The starting design was a small helical binder set against the endoribonuclease YbeY from an Anaerolineae bacterium. All structures and binding effects described here were predicted by computation, and none was measured.

Target sequence: MPVLVDVQVAPQYETLVDQALLRQAVAATVQHQGLQEDTEVTLVITDDEGIRTLNFEFRDLDMPTDVLAFPGTLDENFVTPEGYSGYLGDVVISYPRAEEQAHLAGHPVERELQLLTIHGVLHLMGFDDADEAGWRRMMEVQDEILASLAPVPSSKGGTQGEQEGSAIGQ

Starting design: PSFDDLAQIATNIAKMELSEEERNRKIDEWANQLDVTLEQVEAGENVVEYYLERYVKDEDKREEYFDRIIEALEAKAAAR

Modelled complex:
């Protein structure tokens, strides 16, 4: 089942982002959740100002953030357009924040971008973190998906789940 | 508000090198933007701790930041 991923990367980061790895993260997330047809996701890699503006415009929050998920559309109230089947929505990530968080966590920025991508897509798929049980389930699923993405160079990566289970959503 | 919002406060503080006064002011600023209940704060304590453990290696700083973040969120929730 093909997953259509539109990856939009701010020009200053185009050579720093491995888009194929991020497409794989989206596809793995969608596949893990059993979606069967016509799934589309937009993934936007931007800077701190870009994502902070969206956080303020759509959530009324004026604070730094690393990832946002917008189900279906960026329109107010996220109303899904009639006749547009299979569009999960937009995931927006700040590259400089991913870079800082990767450094603090002790793994490559590519790994952090994968984590944030998976986290955002799970939100698009309706994962709810409004209570501890929901949050814990979401983190477990993130760990499973991330482990499926790094089998060979990281034969130890699947056994080092502590860092792979970390995501900074928003 | 979601647990991701609570986590973001912890993450933001973990990367900043501020005086205690400036840090506490930022924590209050961000916590006051969240419409949390006391139940949500209590349920979210493990989430805040998880992200502080991920990003703050100094145990004494982790305890200090955790206590201050929870105090700010509880104060906001009580003011609802």
């Amino acid at each position: 089942m093909p997953v259509l991923v539109d990856v939009q990367v701010a020009p200053q980061y185009e050579t720093l982002v491995d888009q194929a790895l991020l497409r794989q993260a989206v596809a793995a997330t969608v596949q893990h959740q059993g979606l069967q047809e016509d799934t589309e996701v937009t993934l936007v890699i931007t800077d701190d100002e870009g994502i902070r503006t969206l956080n303020f415009e759509f959530r009324d929050l004026d604070m730094p953030t690393d990832v946002l998920a917008f189900p279906g559309t960026l329109d107010e109230n996220f109303v899904t357009p009639e006749g547009y089947s299979g569009y999960l929505g937009d995931v927006v990530i700040s590259y400089p924040r991913a870079e800082e968080q990767a450094h603090l966590a002790g793994h490559p920025v590519e790994r952090e971008l994968q984590l944030l991508t998976i986290h955002g897509v799970l939100h698009l798929m309706g994962f709810d973190d409004a209570d501890e049980a929901g949050w814990r389930r979401m983190m477990e699923v993130q760990d499973e998906i991330l482990a499926s993405l790094a089998p060979v160079p990281s034969s130890k990566g699947g056994t080092q789940g502590e860092q792979e289970g970390s995501a900074i959503g928003q | 508000p979601s647990f991701d919002d609570l986590a973001q406060i912890a993450t933001n503080i973990a990367k900043m090198e501020l005086s205690e006064e400036e840090r506490n002011r930022k924590i209050d600023e961000w916590a006051n933007q969240l419409d949390v209940t006391l139940e949500q704060v209590e349920a979210g304590e493990n989430v805040v701790e998880y992200y502080l453990e991920r990003y703050v290696k100094d145990e004494d700083k982790r305890e200090e930041y955790f206590d201050r973040i929870i105090e700010a969120l509880e104060a906001k929730a009580a003011a609802r």

The binder's first helix ran along the site, with Phe3 against the target's Asp129 to Trp135 stretch, Asp4 at its His119 and His123, and Gln8 and Asn12 on its loop around Pro64. The second helix met that same loop, while the third covered the target's Trp135 and reached its Leu104 and Glu112. This design was the first baseline.

## Variant 1: L34I

Binder Leu34, in a loop, rested on the target's Leu61. With isoleucine there, the design was about as likely to bind, by the model, and the edit was not kept. Ile34 lay on the target's Met63 instead, apparently trading one hydrophobic contact for another.

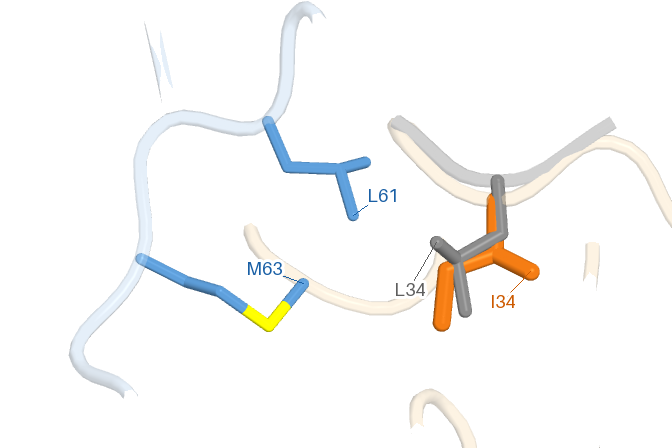
L34I beside target Leu61 and Met63, with the old side chain gray, the new one orange and the target's residues blue. The close-ups each come from a single predicted structure, whose polar contacts are dashed; the discussion ignores those that don't recur across predictions.

## Variant 2: S2N and D5Y

Binder Ser2 grazed the target's Arg59 and Asp129, and Asp5 formed a salt bridge with Arg59. The pair was computed to be unfavorable and was dropped. Asn2 settled against Asp129, while Tyr5 hydrogen-bonded to Arg59 and touched target Leu61. Losing the charge pair may have mattered, but neither edit was tested alone.

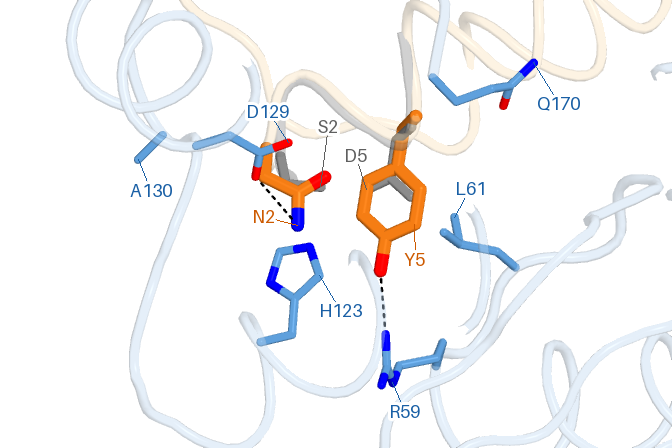
S2N and D5Y near target Arg59, Leu61 and Asp129.

## Variant 3: N12Q and A43V

Binder Asn12 hydrogen-bonded to the target's Arg97 and Pro64 backbone, and Ala43 skimmed its Glu132. Predicted binding was essentially unchanged, so the baseline stood. Gln12 kept the Arg97 bond but lost the backbone one, and Val43 pressed on Glu132, suggesting that gains and losses balanced.

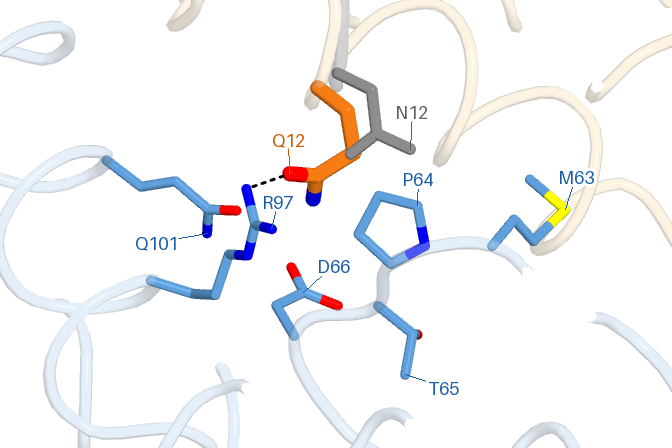
N12Q among target Pro64, Thr65 and Arg97.

## Variant 4: A43R

Binder Ala43, on the third helix, only brushed the target's Glu132. The arginine variant was expected to be a weaker binder and was set aside. Arg43 formed no lasting contact, despite the acid nearby, and the contacts did not explain the decline.

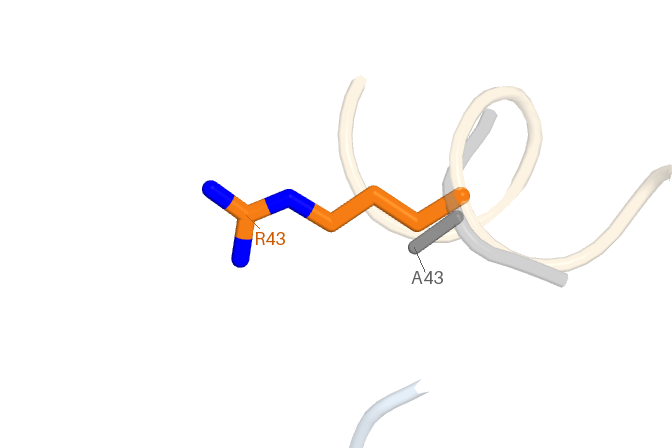
A43R, with no target residue close enough to be drawn.

## Variant 5: Q33L

Binder Gln33, on the second helix, hydrogen-bonded to the backbone of target Asp62. The edit was computed to be neutral and was not adopted. Leu33 lay against the target's Met63, and binder Tyr55 gained hydrogen bonds to target Gln101 and Glu112, perhaps offsetting the lost bond.

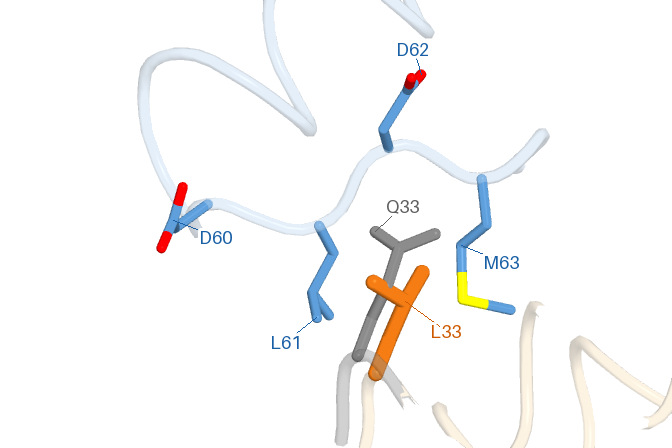
Q33L beside target Asp62 and Met63.

## Variant 6: A14E and N46F

Binder Ala14 had no stable contact, and Asn46 hydrogen-bonded to the target's Glu132. By the model, this variant was more likely to bind, and it became the baseline. Glu14 reached target Leu104, while Phe46 spread across Glu132, Trp135 and Arg136. An aromatic ring plausibly suited that tryptophan and arginine, though the credit could not be assigned to either edit.

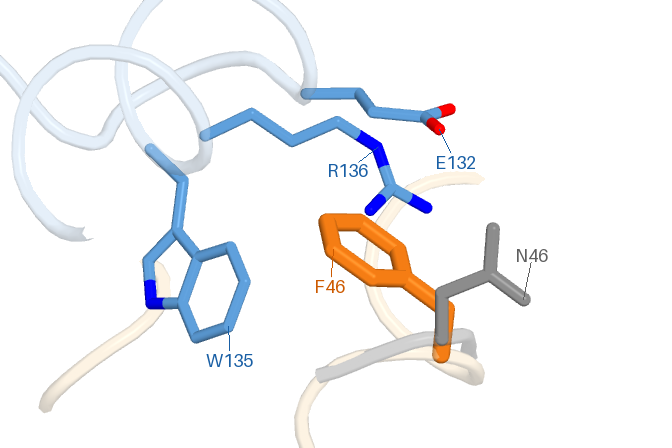
N46F against target Glu132, Trp135 and Arg136.

## Variant 7: K15V

Binder Lys15 lay against the target's Glu100 and Arg97, bringing two positive charges together. Valine was computed to be favorable and was carried forward. Val15 still touched both residues, and binder Met16 now met target Pro64. The likely benefit was keeping the packing while removing the repulsion from Arg97.

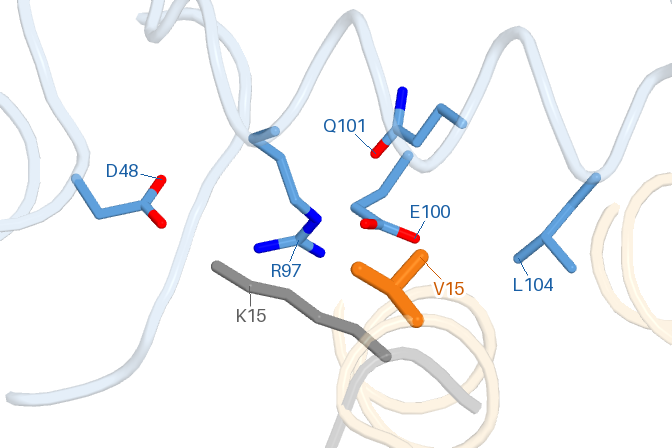
K15V beside target Arg97 and Glu100.

## Variant 8: F3E and D4A

Binder Phe3 covered the target's Asp129, Ala130, Asp131 and Trp135, with a backbone hydrogen bond to Asp129. Binder Asp4 bonded to target His119 and His123. The result was expected to be a much weaker binder and was discarded. Glu3 touched only Asp129 and Ala130, and Ala4 lost both histidines. Removing neighboring anchors while placing an acid beside acids probably accounted for the drop.

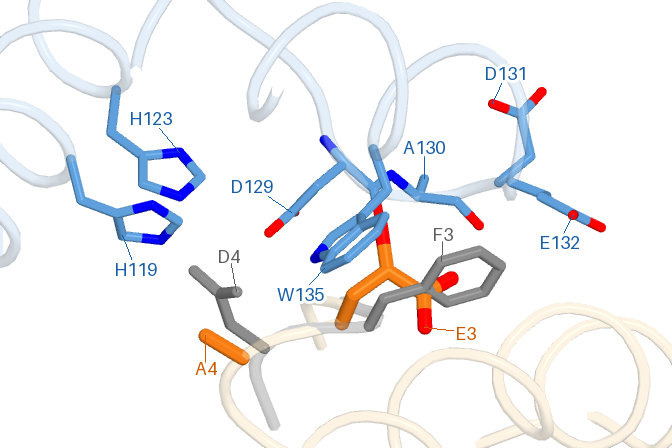
F3E and D4A near target His119, His123, Asp129 and Trp135.

## Variant 9: D4E

Binder Asp4 held the two target histidines while sitting near the like-charged Asp129. Lengthening it made no real difference to predicted binding, and aspartate stayed. Glu4 preserved both histidine bonds, although binder Phe3 slipped off target Trp135. The carboxylate seemed to matter more than its reach.

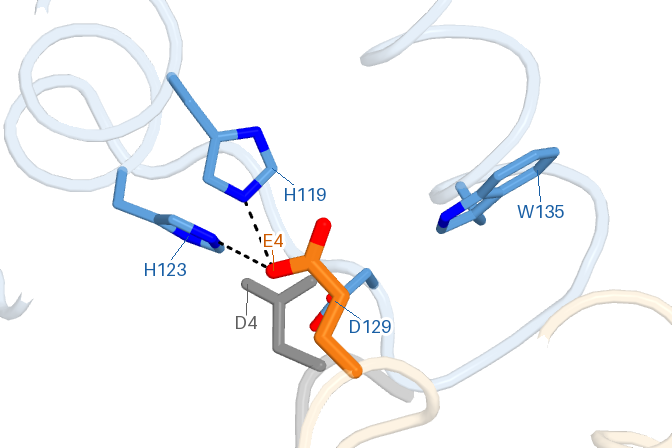
D4E beside target His119, His123 and Asp129.

## Variant 10: D5G and Y51D

Binder Asp5 paired with the target's Arg59, and Tyr51 lightly touched its Trp135 and Met139. This variant was far less likely to bind, by the model, and was not kept. Neither new residue held a contact. Binder Phe3 also lost its backbone bond, and Tyr50 left Trp135. Glycine may have loosened the first helix, or aspartate may have disturbed hydrophobic packing around the third.

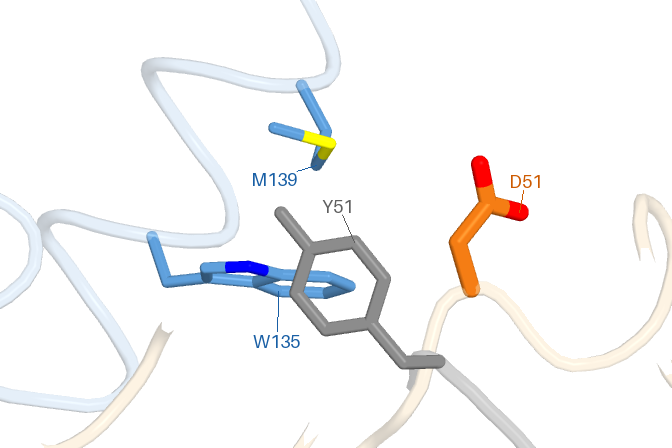
Y51D near target Trp135 and Met139, with the old binder laid onto the new pose.

## Variant 11: F3T and V47M

Binder Phe3 and Val47 both leaned on the target's Trp135. Together the edits were computed to be unfavorable, leaving the baseline in place. Met47 still touched Trp135, but Thr3 did not, instead hydrogen-bonding to target Asp129. Polar bonds may have been a poor substitute for the ring, though methionine could have contributed.

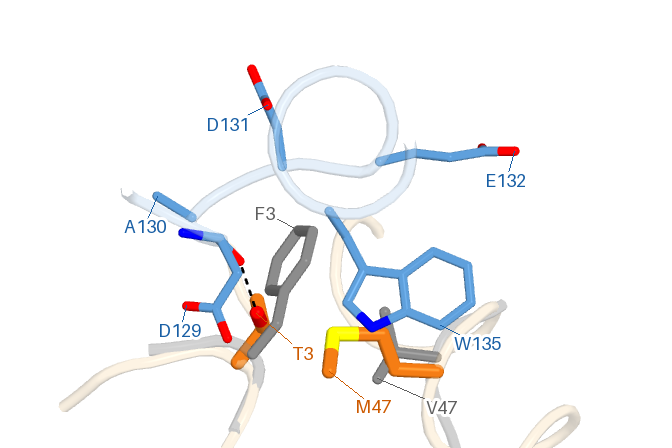
F3T and V47M around target Asp129, Ala130 and Trp135.

## Variant 12: Q8R

Binder Gln8 hydrogen-bonded to the target's Thr65. The arginine variant was expected to bind about equally well and was not retained. Arg8 kept that bond, touched target Met63 and Pro64, and formed a salt bridge with Asp66. The cost of immobilizing and desolvating a long, charged side chain may have canceled those gains.

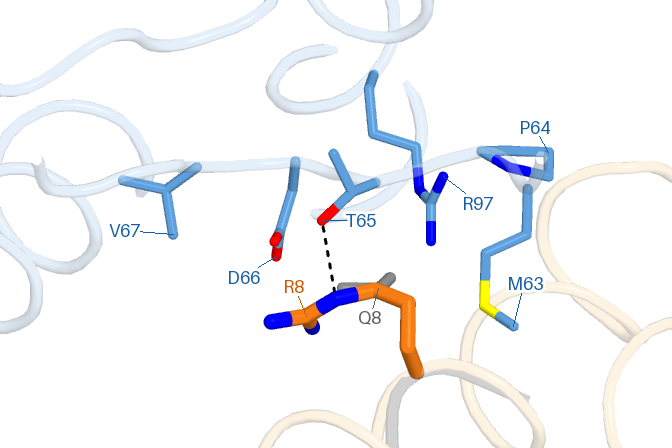
Q8R along target Met63, Pro64, Thr65 and Asp66.

## Variant 13: F3G

Binder Phe3 met the target's Asp129 loop through both ring and backbone. Glycine made binding less likely, by the model, and was rejected. The backbone bond survived, but the ring's packing vanished, and binder Gln8 and Asn12 lost bonds to target Thr65 and Pro64. This single edit suggested that the ring helped seat the first helix.

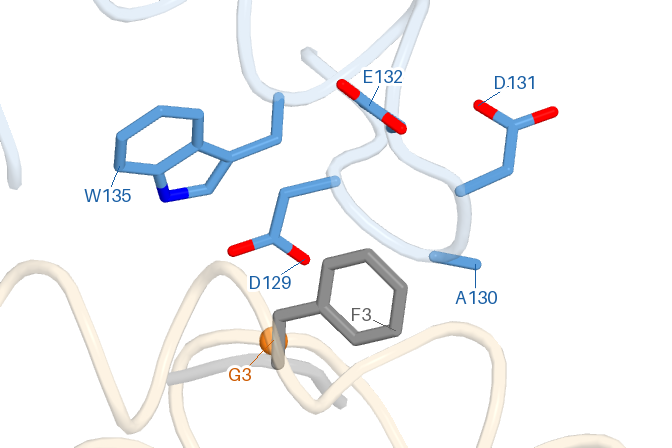
F3G beside target Asp129, Ala130, Asp131 and Trp135.

## Variant 14: D5E and F46S

Binder Asp5 bridged to the target's Arg59, and Phe46 covered its Glu132, Trp135 and Arg136. The pair was computed to be roughly neutral, and the baseline remained. Glu5 exchanged the salt bridge for contact with target Leu61, and Ser46 only grazed Glu132. New contacts from binder Tyr51 and Tyr55 may have compensated, so neither the bridge nor the ring looked indispensable.

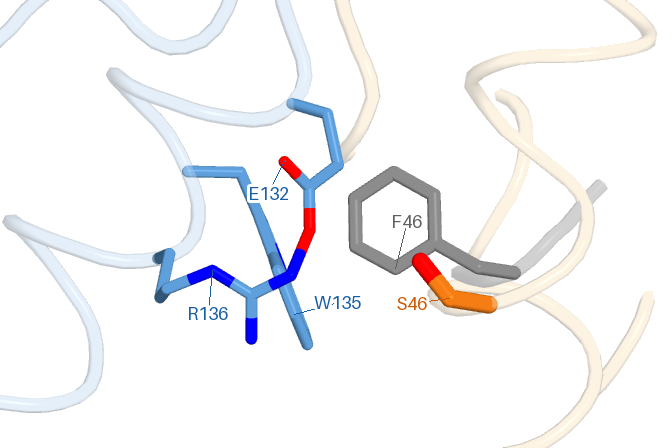
F46S near target Glu132, Trp135 and Arg136.

## Variant 15: V47F

Binder Val47 sat against the target's Trp135. A weaker binder was expected with phenylalanine, so valine stayed. Phe47 still touched Trp135, but binder Phe3 lost its backbone bond to target Asp129, suggesting that the larger side chain crowded that corner.

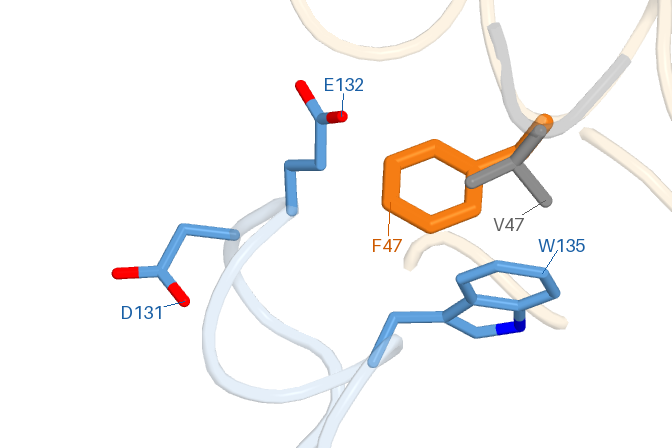
V47F beside target Asp131, Glu132 and Trp135.

## Variant 16: E14Y

Binder Glu14 rested on the target's Leu104. Tyrosine was computed to be unfavorable and was not adopted. It made only glancing contact with Leu104, and binder Thr11 lost target Gln101. The ring may have been too bulky here, although the contacts did not establish that.

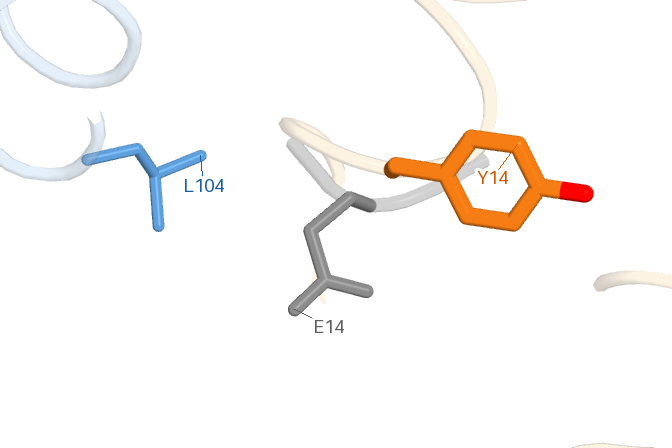
E14Y near target Leu104.

## Variant 17: E14V

Binder Glu14, still against target Leu104, was changed to valine. This variant was expected to be a stronger binder and became the baseline. Val14 scarcely reached Leu104, and binder Thr11 again lost target Gln101. The contacts resembled those with tyrosine and did not explain the gain, though a compact, uncharged residue may simply have fitted better.

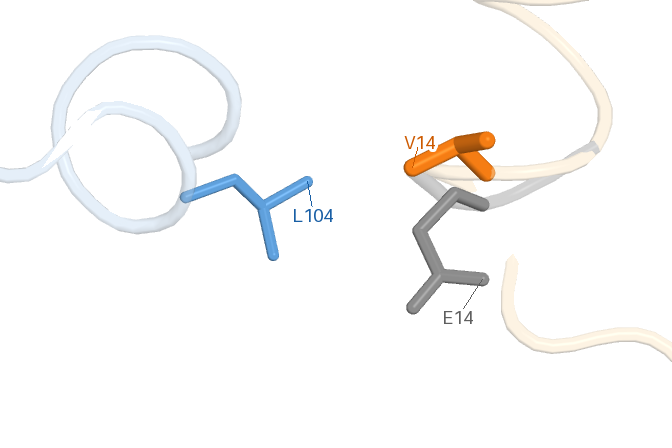
E14V near target Leu104.

## The resulting design

Variant 17 was the best overall, carrying A14V, K15V and N46F relative to the start. By the model, it was far more likely to bind than the starting design, and its interface was predicted with confidence.

Final design: PSFDDLAQIATNIVVMELSEEERNRKIDEWANQLDVTLEQVEAGEFVVEYYLERYVKDEDKREEYFDRIIEALEAKAAAR

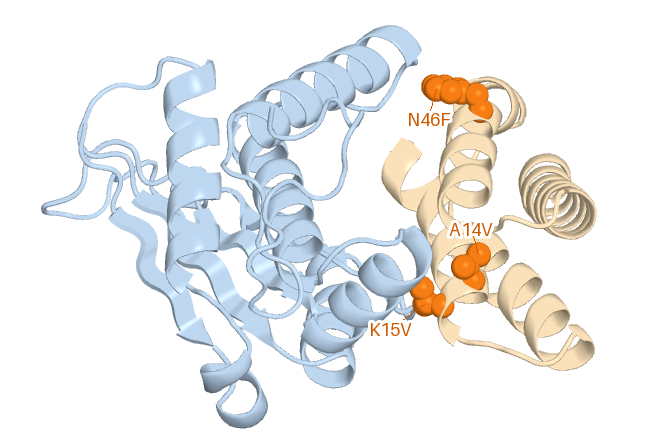
The final complex, with the target pale blue, the binder pale orange and side chains that differ from the start as orange spheres.

## What the target wants

The predictions favored an aromatic ring at binder position 3, against the target's Asp129 loop and Trp135, beside a carboxylate at position 4 for target His119 and His123. Around Trp135, they favored compact Val47 alongside Tyr50. Binder Phe46 added packing there, but its own contribution was never isolated. At binder positions 14 and 15, near target Leu104, Arg97 and Glu100, valine did best among the residues tried.

Binder positions 8, 12, 33 and 34, along the target's Leu61 to Asp66 loop, tolerated the replacements tested. Salt bridges from binder Asp5 to target Arg59 and from binder Arg54 to target Glu112 remained, though the first appeared replaceable and the second went untested.

The predictions argued against removing the binder's Phe3 ring, placing lysine beside target Arg97, putting large aromatics at binder positions 14 or 47, and introducing arginine at 43. The paired edits F3E with D4A and D5G with Y51D were computed to be the most unfavorable.